The target is an anti-sigma factor from Nocardia: MSERVSESVTETTTVAVTVPATPEQLTMLRALAETVLLIADFGLDEVTDIRLALDEIATVLLQDAVPESTISCAFTYREGVLKAVIQAVGRSETEVGAGSFGWHIVQTLTDSVTATRAPFDAAVDGYPTVVEFVWARGELDEQ

The starting antibody Fv, numbered sequentially along each chain, is: VH: QITLKESGPTLVKPTQTLTLTCTFSGFSLDTVGMRLSWIRQPPGKALEWLASILYNDMKAYNPSLKSRLTVTKDTSKNQVVLTMTNMDPVDTATYYCARISEYTPDYWGQGTLVTVSS VL: DIQMTQSPSSLSTSVGDRVTITCRASQDLFFFLAWYQQKPGKAPKLLIYDAKYLESGVASRFSGSGSGTDFTFTISSLQPEDVATYFCQQDLTVLLTFGQGTKLEIK

This is the structural model for those sequences.
Amino acid sequence: MSERVSESVTETTTVAVTVPATPEQLTMLRALAETVLLIADFGLDEVTDIRLALDEIATVLLQDAVPESTISCAFTYREGVLKAVIQAVGRSETEVGAGSFGWHIVQTLTDSVTATRAPFDAAVDGYPTVVEFVWARGELDEQ
Amino acid sequence: QITLKESGPTLVKPTQTLTLTCTFSGFSLDTVGMRLSWIRQPPGKALEWLASILYNDMKAYNPSLKSRLTVTKDTSKNQVVLTMTNMDPVDTATYYCARISEYTPDYWGQGTLVTVSS
Amino acid sequence: DIQMTQSPSSLSTSVGDRVTITCRASQDLFFFLAWYQQKPGKAPKLLIYDAKYLESGVASRFSGSGSGTDFTFTISSLQPEDVATYFCQQDLTVLLTFGQGTKLEIK
């Protein structure tokens, strides 16, 4: 395989899924995440921790999700760094993950995490919410 | 040909509501990962991000201004609309819309100067 | 908010000189940093993305380097058309922030 083709694929790869915001549909989010991480050659311990972070974020968002809304995840991997964007619509104005032990786990595991919540939006009957986290792949995997 | 163009009033009185429209072509805002952002620049000052609308119609707002901002999308017209309430002379600025792909604004409109004065 | 501090705030130098501008972030940006050129009365123009990659159609005298919290933008040989304000922008988060800018002039 030519070096140009490999570099092009590595530079920009974004995959995403949008599913109903229900616990039954989280399996698709996990499957996409695991697939992206394995293709990007993350270590098995990293895959486990990143999946845990995603699960905790999804749990927080689903507990507050507006009925019949969706949750979506987009994963971008390039230059050894994974960026994940998780989006949902919340019922409450409260800060994402406030007081949650799971949110503390996310902050500990990821290299960066942010959450933003927009004002009430009548079109979606709730508070549009974006959670972003970053994970830098361990350098020991580059052998 | 990717183009973005801002339109709306150039003069607004204090307390009025500003409505600006970004009309774009050459790309789809429904493409995964695509965002369109409103960014302003007061004369002689730094750029300030205002709001973004994402490919799946999710929205993010500058926390210090979020009570005054609304962004919406009309896919059938290739338009994104920004509404900003309770305008004040300090809001005088050039307002830009910009496409974001791969995390950074890569195409910008020409901008529209909005002056807020009595 | 992620704060971006540029240095210097202004710079006056001669055609042909090497120009160096720095950007320091309040937290680790990894490579999520871009550089823009803005001429008076014009929209910003993207020059460098992901800290080091040249945007299509941008002259090769422009370059970027760095990662983490410290980033450098360089013009290898200043040309008359490079008179402009240059600024950095972080895109680590959806809450975009910009450096205050560096005004570049020719003596």
């Amino acid at each position: 395989m030519s070096e140009r083709v490999s570099e092009s694929v590595t530079e920009t790869t974004t995959v995403a899924v949008t599913v109903p915001a229900t616990p039954e549909q989280l399996t698709m989010l996990r499957a996409l995440a695991e697939t992206v991480l394995l293709i990007a050659d993350f270590g098995l311990d990293e895959v486990t921790d990143i999946r845990l972070a995603l699960d905790e974020i999804a749990t927080v968002l689903l507990q507050d999700a507006v009925p019949e809304s969706t949750i979506s995840c987009a994963f971008t991997y390039r230059e050894g760094v994974l960026k994940a964007v998780i989006q949902a619509v919340g019922r409450s104005e409260t800060e994402v993950g406030a007081g949650s032990f799971g949110w503390h786990i996310v902050q500990t595991l990821t290299d960066s995490v942010t959450a933003t919540r927009a004002p009430f939006d009548a079109a979606v009957d709730g508070y549009p919410t974006v959670v972003e986290f970053v994970w830098a792949r361990g350098e020991l995997d580059e052998q | 040909q990717i183009t973005l163009k801002e339109s709306g009033p150039t003069l607004v009185k204090p307390t009025q509501t500003l409505t600006l429209t970004c009309t774009f072509s050459g790309f789809s805002l429904d493409t995964v990962g695509m965002r369109l952002s409103w960014i302003r620049q007061p004369p002689g000052k730094a750029l300030e991000w205002l709001a973004s609308i994402l490919y799946n119609d999710m929205k993010a707002y500058n926390p210090s201004l979020k009570s005054r901002l609304t962004v919406t999308k009309d896919t059938s017209k290739n338009q994104v609309v920004l509404t900003m309430t309770n305008m004040d002379p300090v809001d005088t600025a050039t307002y830009y819309c910009a496409r974001i792909s791969e995390y950074t604004p890569d195409y910008w409109g020409q901008g529209t100067l909005v002056t807020v004065s009595s | 908010d992620i704060q971006m501090t540029q240095s210097p705030s202004s710079l006056s130098t001669s055609v042909g000189d090497r120009v160096t501008i720095t950007c320091r972030a309040s937290q680790d940006l990894f490579f999520f940093l871009a550089w823009y050129q803005q001429k008076p009365g014009k929209a910003p123009k993207l020059l460098i993305y992901d800290a080091k990659y040249l945007e299509s159609g941008v002259a090769s005298r422009f370059s970027g380097s760095g990662s983490g919290t410290d980033f450098t933008f360089t013009i290898s040989s200043l040309q008359p058309e490079d008179v402009a304000t240059y600024f950095c922008q972080q895109d680590l988060t959806v809450l975009l922030t910009f450096g205050q800018g560096t005004k570049l002039e020719i003596k």

All structures and changes in binding described here are computed predictions, untested by experiment.

Light-chain Phe31 in CDR-L1 rests against target Arg78, Glu79 and Val81. What does adding a hydroxyl with F31Y do? The mutant ties with the starting design in silico and is not kept. Tyr31 touches only Glu79. Light-chain Lys52 gains a salt bridge to that glutamate while heavy-chain Glu102 loses its packing against target Thr12, so gains and losses may cancel.

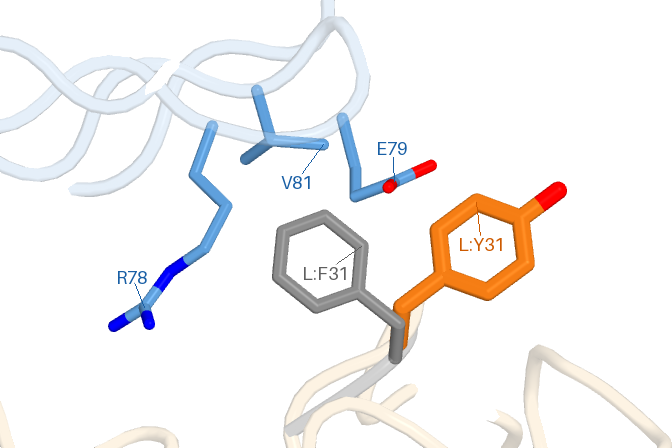
Light-chain F31Y, with the old side chain gray, the new one orange, and target Arg78, Glu79 and Val81 blue. In every panel, a dashed line is a polar contact in that particular model; some don't hold up in repeat predictions, and the text doesn't count them.

Heavy-chain Val32 in CDR-H1 touches target Thr14. How does the slightly bulkier V32I compare? Predicted binding is about the same, and valine stays. Ile32 also reaches target Ala16, apparently too small an addition to matter.

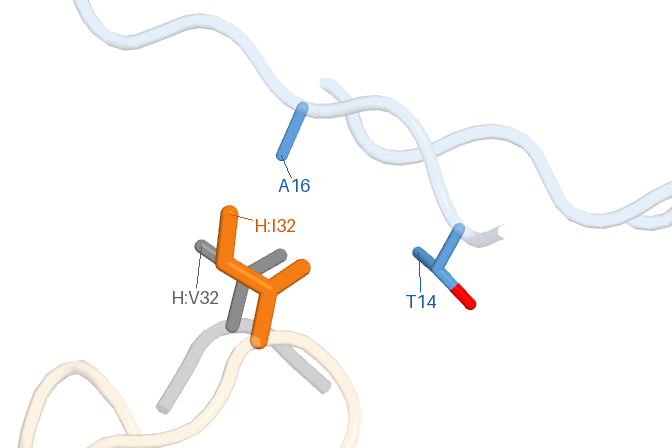
Heavy-chain V32I beside target Thr14 and Ala16.

Light-chain Leu92 in CDR-L3 lies against target Val134 and makes a backbone hydrogen bond with Lys83. What follows from L92Y? This mutant badly underperforms the starting design in silico. It cannot be placed reliably on the target, so its contacts are unknown, but the ring may be too large for the space leucine fills.

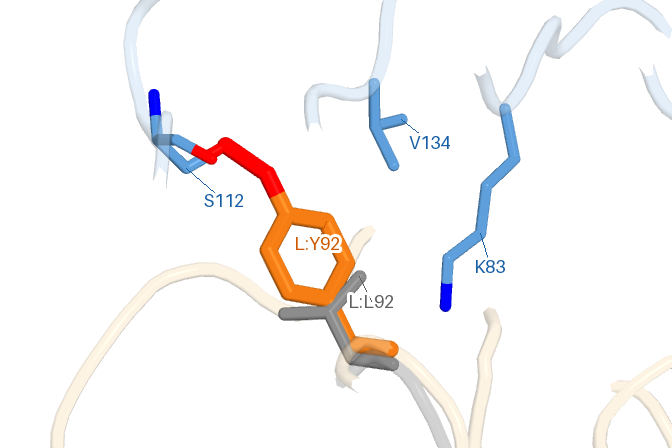
Light-chain L92Y with target Lys83, Ser112 and Val134.

Light-chain Thr93, also in CDR-L3, only grazes target Lys83, Thr114 and Glu132. What happens with T93R? The mutant outperforms the starting design in silico and becomes the best design so far. Arg93 hydrogen-bonds to target Ser112 and leans on Thr114. Its longer reach seems to outweigh a lost contact between light-chain Leu95 and target Thr116.

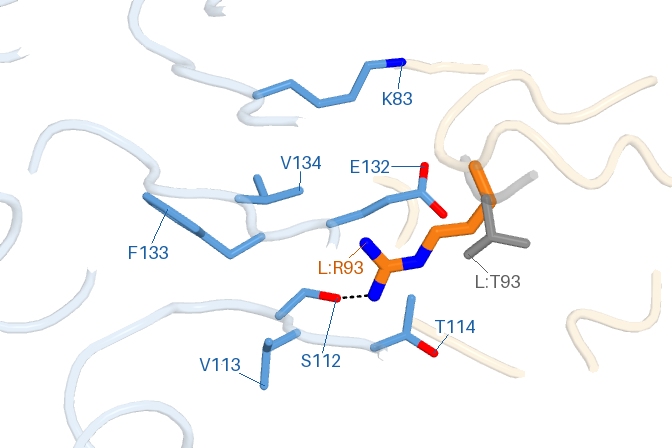
Light-chain T93R among target Lys83, Ser112, Thr114 and Glu132.

With light-chain Arg93 now meeting target Ser112 and Thr114, how does R93G fare? It underperforms the best design so far by a wide margin in silico, and no dependable binding geometry emerges. Glycine has no side chain to make those contacts and may also loosen the loop.

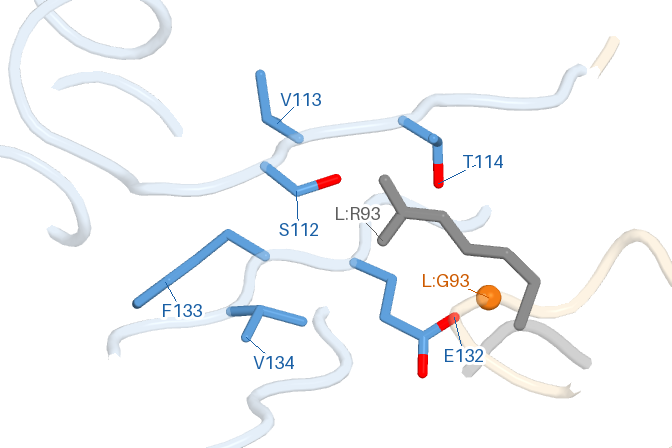
Light-chain R93G near target Ser112, Thr114 and Glu132.

Light-chain Phe32 in CDR-L1 sits against target Val81. What is the effect of F32G? In silico the mutant underperforms severely, and its position on the target is uncertain. Removing the ring probably takes away nonpolar packing that helps seat this loop.

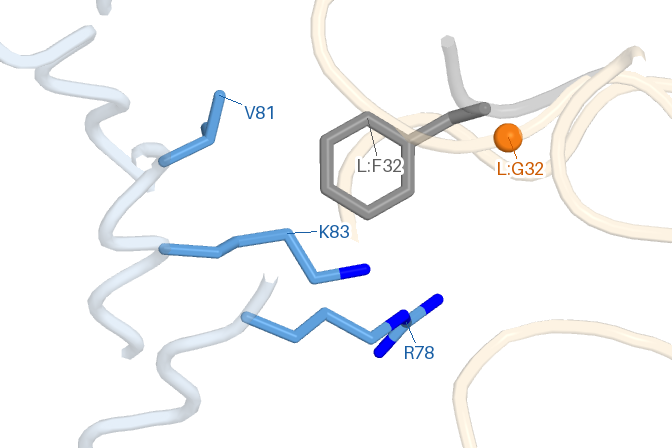
Light-chain F32G, overlaid on the earlier design's pose, with target Arg78, Val81 and Lys83.

Heavy-chain Asn56 in CDR-H2 hydrogen-bonds to target Gln87, and light-chain Phe31 still touches target Arg78, Glu79 and Val81. What if heavy-chain N56D and light-chain F31W are combined? The pair greatly underperforms in silico and yields no trustworthy model of the complex. Aspartate trades a hydrogen-bond donor for a charge, and tryptophan may crowd its site, but either mutation could be responsible.

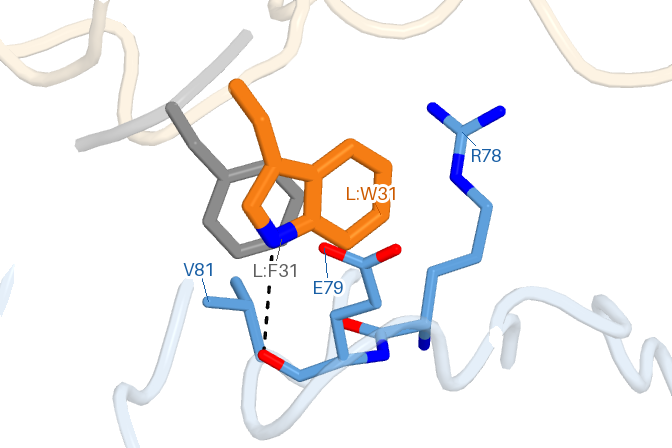
Light-chain F31W beside target Arg78, Glu79 and Val81.

Heavy-chain Arg99 in CDR-H3 has no lasting contact with the target, whereas light-chain Arg93 engages target Ser112 and Thr114. How do heavy-chain R99Y and light-chain R93L do together? They underperform heavily in silico, so both arginines stay. Tyr99 also makes no stable contact, and Leu93 touches target Thr114 and Glu132 without the Ser112 bond. The antibody shifts, bringing heavy-chain Val32 to target Ala16 and heavy-chain Tyr55 to target Gln87. The lost bond or a disturbed CDR-H3 might outweigh these additions, but the two mutations cannot be separated.

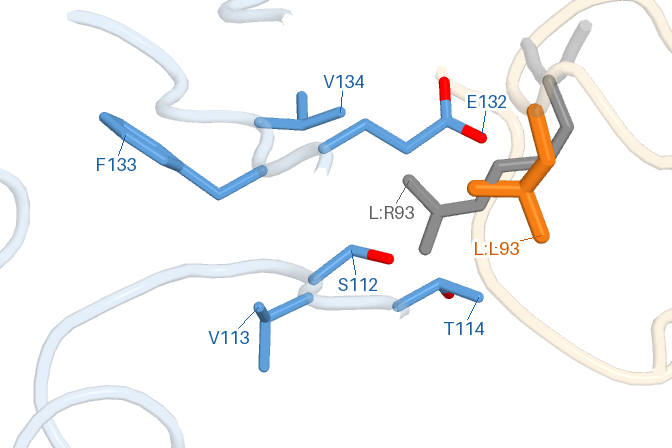
Light-chain R93L with target Ser112, Thr114 and Glu132.

Heavy-chain Gly33 in CDR-H1 just brushes target Thr14. What comes of giving it a side chain with G33L? The mutant outperforms the best design so far in silico and is carried forward. Leu33 settles against target Ala74 and Val85, plausibly filling a gap over a nonpolar patch on the strands. Heavy-chain Val32 and Tyr55 also gain contacts with target Ala16 and Gln87, respectively, and heavy-chain Asn56 gains a hydrogen bond to target Ser72.

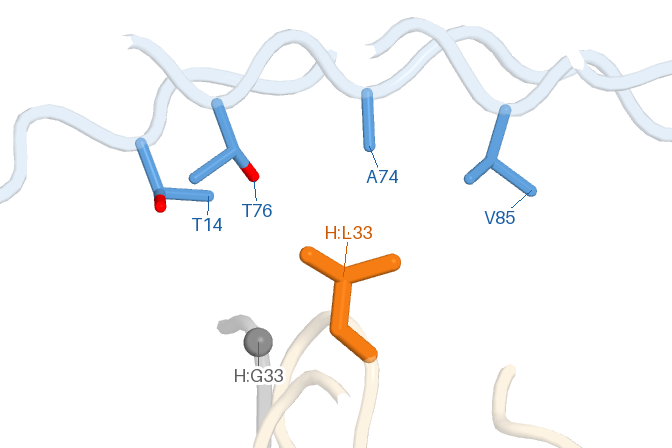
Heavy-chain G33L among target Thr14, Ala74, Thr76 and Val85.

In this design, light-chain Phe31 contacts target Arg78, Glu79 and Val81, while light-chain Arg93 touches only target Thr114. What do F31Y and R93T do jointly? In silico this mutant outperforms the best design so far, and both mutations are kept. Tyr31 and Thr93 touch the same residues as their predecessors, so the contacts do not explain the gain, and neither mutation can take sole credit. Arg93 may be dispensable here because its bond to target Ser112 is already absent.

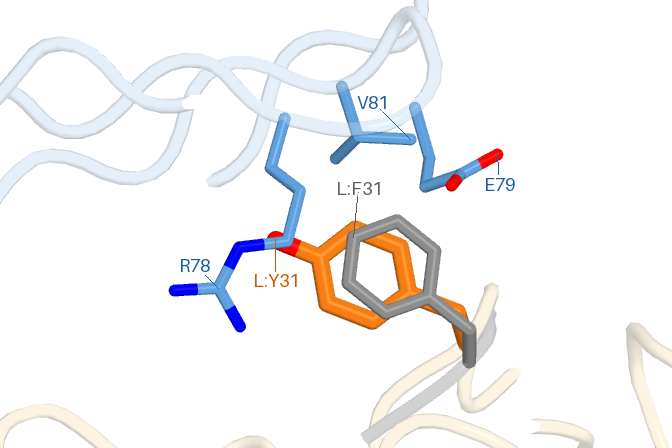
Light-chain F31Y against target Arg78, Glu79 and Val81.

Heavy-chain Ser101 in CDR-H3 makes no consistent contact with the target. Does S101D alter predicted binding? It changes little, and serine is retained. Asp101 hydrogen-bonds to target Ser2, but a bond so near the chain's end, probably mobile and exposed to water, may be worth little.

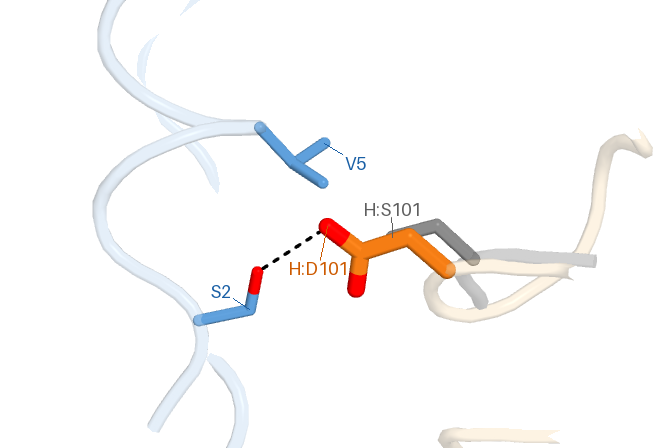
Heavy-chain S101D near target Ser2 and Val5.

Heavy-chain Lys59 in CDR-H2 lies against target Asp121 and forms a salt bridge with it. How does K59Y compare? The mutant underperforms in silico and is dropped. Tyr59 rests on target Pro128 and heavy-chain Met58 picks up target Ala88, but this packing apparently cannot replace the charge pair.

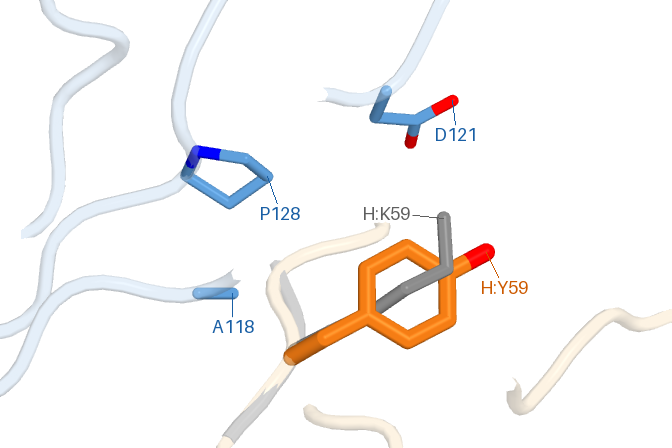
Heavy-chain K59Y with target Ala118, Asp121 and Pro128.

Heavy-chain Tyr55 in CDR-H2 leans on target Gln87. What happens when Y55E replaces the ring with an acid? The result is a tie in silico, so tyrosine stays. Glu55 still meets Gln87, suggesting that this contact needs no ring. Elsewhere, heavy-chain Leu33 trades target Val85 for Thr14, heavy-chain Tyr103 takes up Val85, and light-chain Asp91 gains a backbone hydrogen bond with target Lys83.

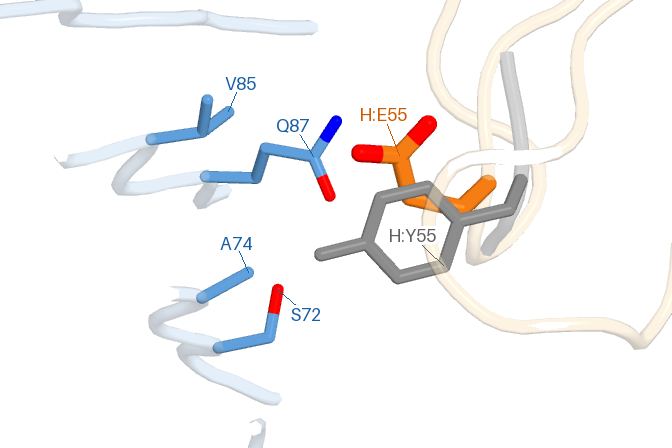
Heavy-chain Y55E among target Ser72, Ala74, Val85 and Gln87.

Light-chain Tyr53 in CDR-L2 both touches and hydrogen-bonds to target Glu79. What does Y53N do? It performs on a par with the best design so far in silico and is not adopted. Asn53 only skims target Val9, Thr10 and Glu79, so the tyrosine's hold on that loop glutamate probably contributes little.

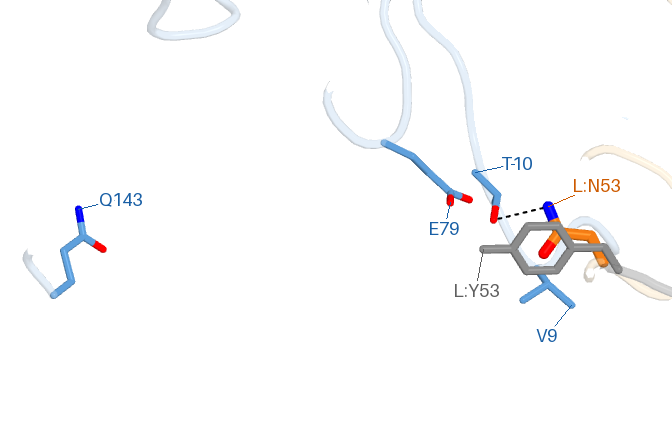
Light-chain Y53N near target Val9, Thr10 and Glu79.

Heavy-chain Tyr103 in CDR-H3 lies against target Thr76 and Lys83 and hydrogen-bonds to Thr76. What follows when Y103F removes its hydroxyl? Predicted binding holds level, and the mutation is not kept. Phe103 loses the bond but preserves the packing, which may matter more. New hydrogen bonds could also compensate: one between heavy-chain Asn56 and target Thr18, and a backbone bond between light-chain Asp91 and target Lys83.

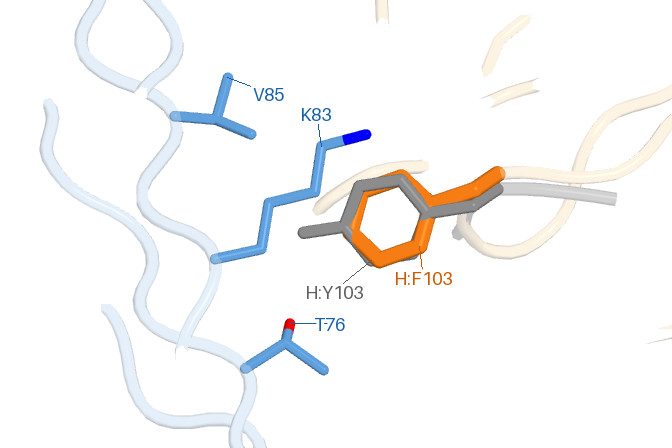
Heavy-chain Y103F with target Thr76, Lys83 and Val85.

Heavy-chain Asp57 in CDR-H2 scarcely reaches target Val124. How does D57G fare? It neither outperforms nor underperforms in silico, and aspartate remains. Gly57 has no stable contact, consistent with a peripheral position. New contacts from light-chain Phe30 to target Val81 and from light-chain Tyr49 to target Arg4 bring no evident benefit.

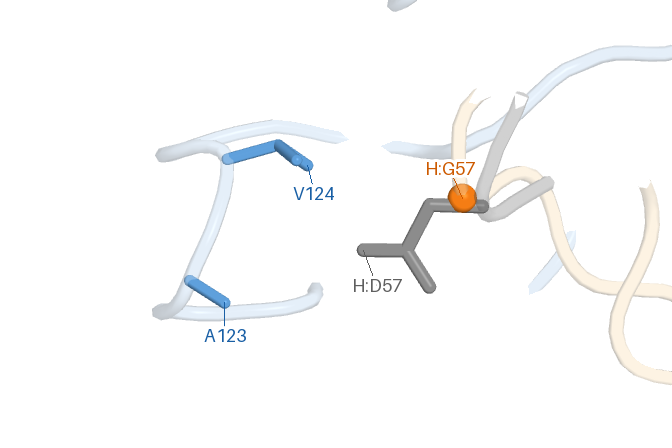
Heavy-chain D57G beside target Ala123 and Val124.

Heavy-chain Tyr103 still bonds to target Thr76 and rests against Thr76 and Lys83. What about the smaller, polar ring of Y103H? The mutant matches the best design so far in silico without replacing it. His103 keeps both packing contacts but not the bond, and light-chain Asp91 again gains its backbone bond with target Lys83. As with phenylalanine, a ring seems to suffice.

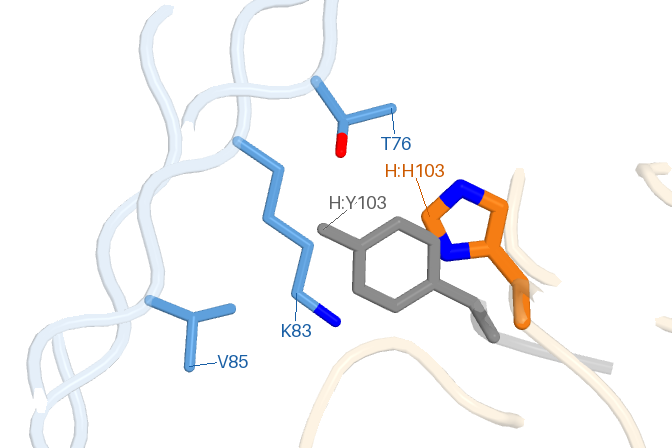
Heavy-chain Y103H with target Thr76, Lys83 and Val85.

The best design overall carries heavy-chain G33L and light-chain F31Y, with light-chain position 93 back at threonine. It far outperforms the starting design in silico, and its interface is modelled with confidence: VH: QITLKESGPTLVKPTQTLTLTCTFSGFSLDTVLMRLSWIRQPPGKALEWLASILYNDMKAYNPSLKSRLTVTKDTSKNQVVLTMTNMDPVDTATYYCARISEYTPDYWGQGTLVTVSS VL: DIQMTQSPSSLSTSVGDRVTITCRASQDLFYFLAWYQQKPGKAPKLLIYDAKYLESGVASRFSGSGSGTDFTFTISSLQPEDVATYFCQQDLTVLLTFGQGTKLEIK

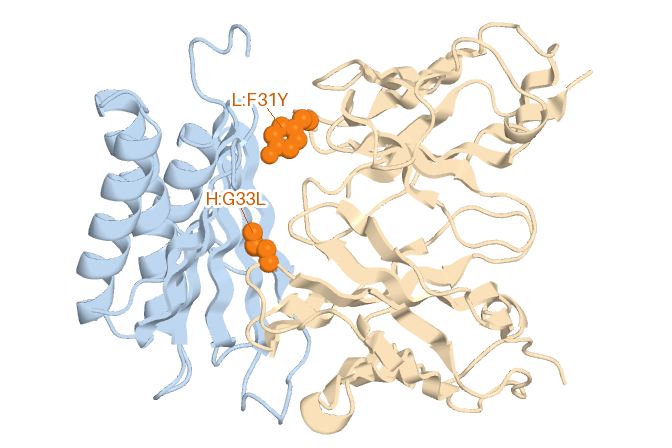
The final complex, with the target pale blue, the antibody pale orange, and side chains that differ from the start as orange spheres.

Against this target, the predictions favor nonpolar packing across the strands, supported by matched charges. The clearest gain comes from leucine at heavy-chain position 33, over target Ala74 and Val85. They also favor keeping light-chain Phe32 near target Val81 and Lys83, light-chain Leu92 by target Lys83, and the positive heavy-chain Lys59 opposite target Asp121. Light-chain Tyr31 and Thr93 do well together, although arginine at 93 is preferred in an earlier design where it reaches target Ser112. Heavy-chain position 103 accepts any of the rings tried against target Thr76 and Lys83, and heavy-chain positions 32, 55, 57 and 101 and light-chain position 53 tolerate their substitutions without benefit.

The predictions disfavor glycine at light-chain position 32 or 93, tyrosine at light-chain position 92, and trading the heavy-chain Lys59 salt bridge for a ring. They also argue against heavy-chain N56D with light-chain F31W, and heavy-chain R99Y with light-chain R93L, though only as pairs.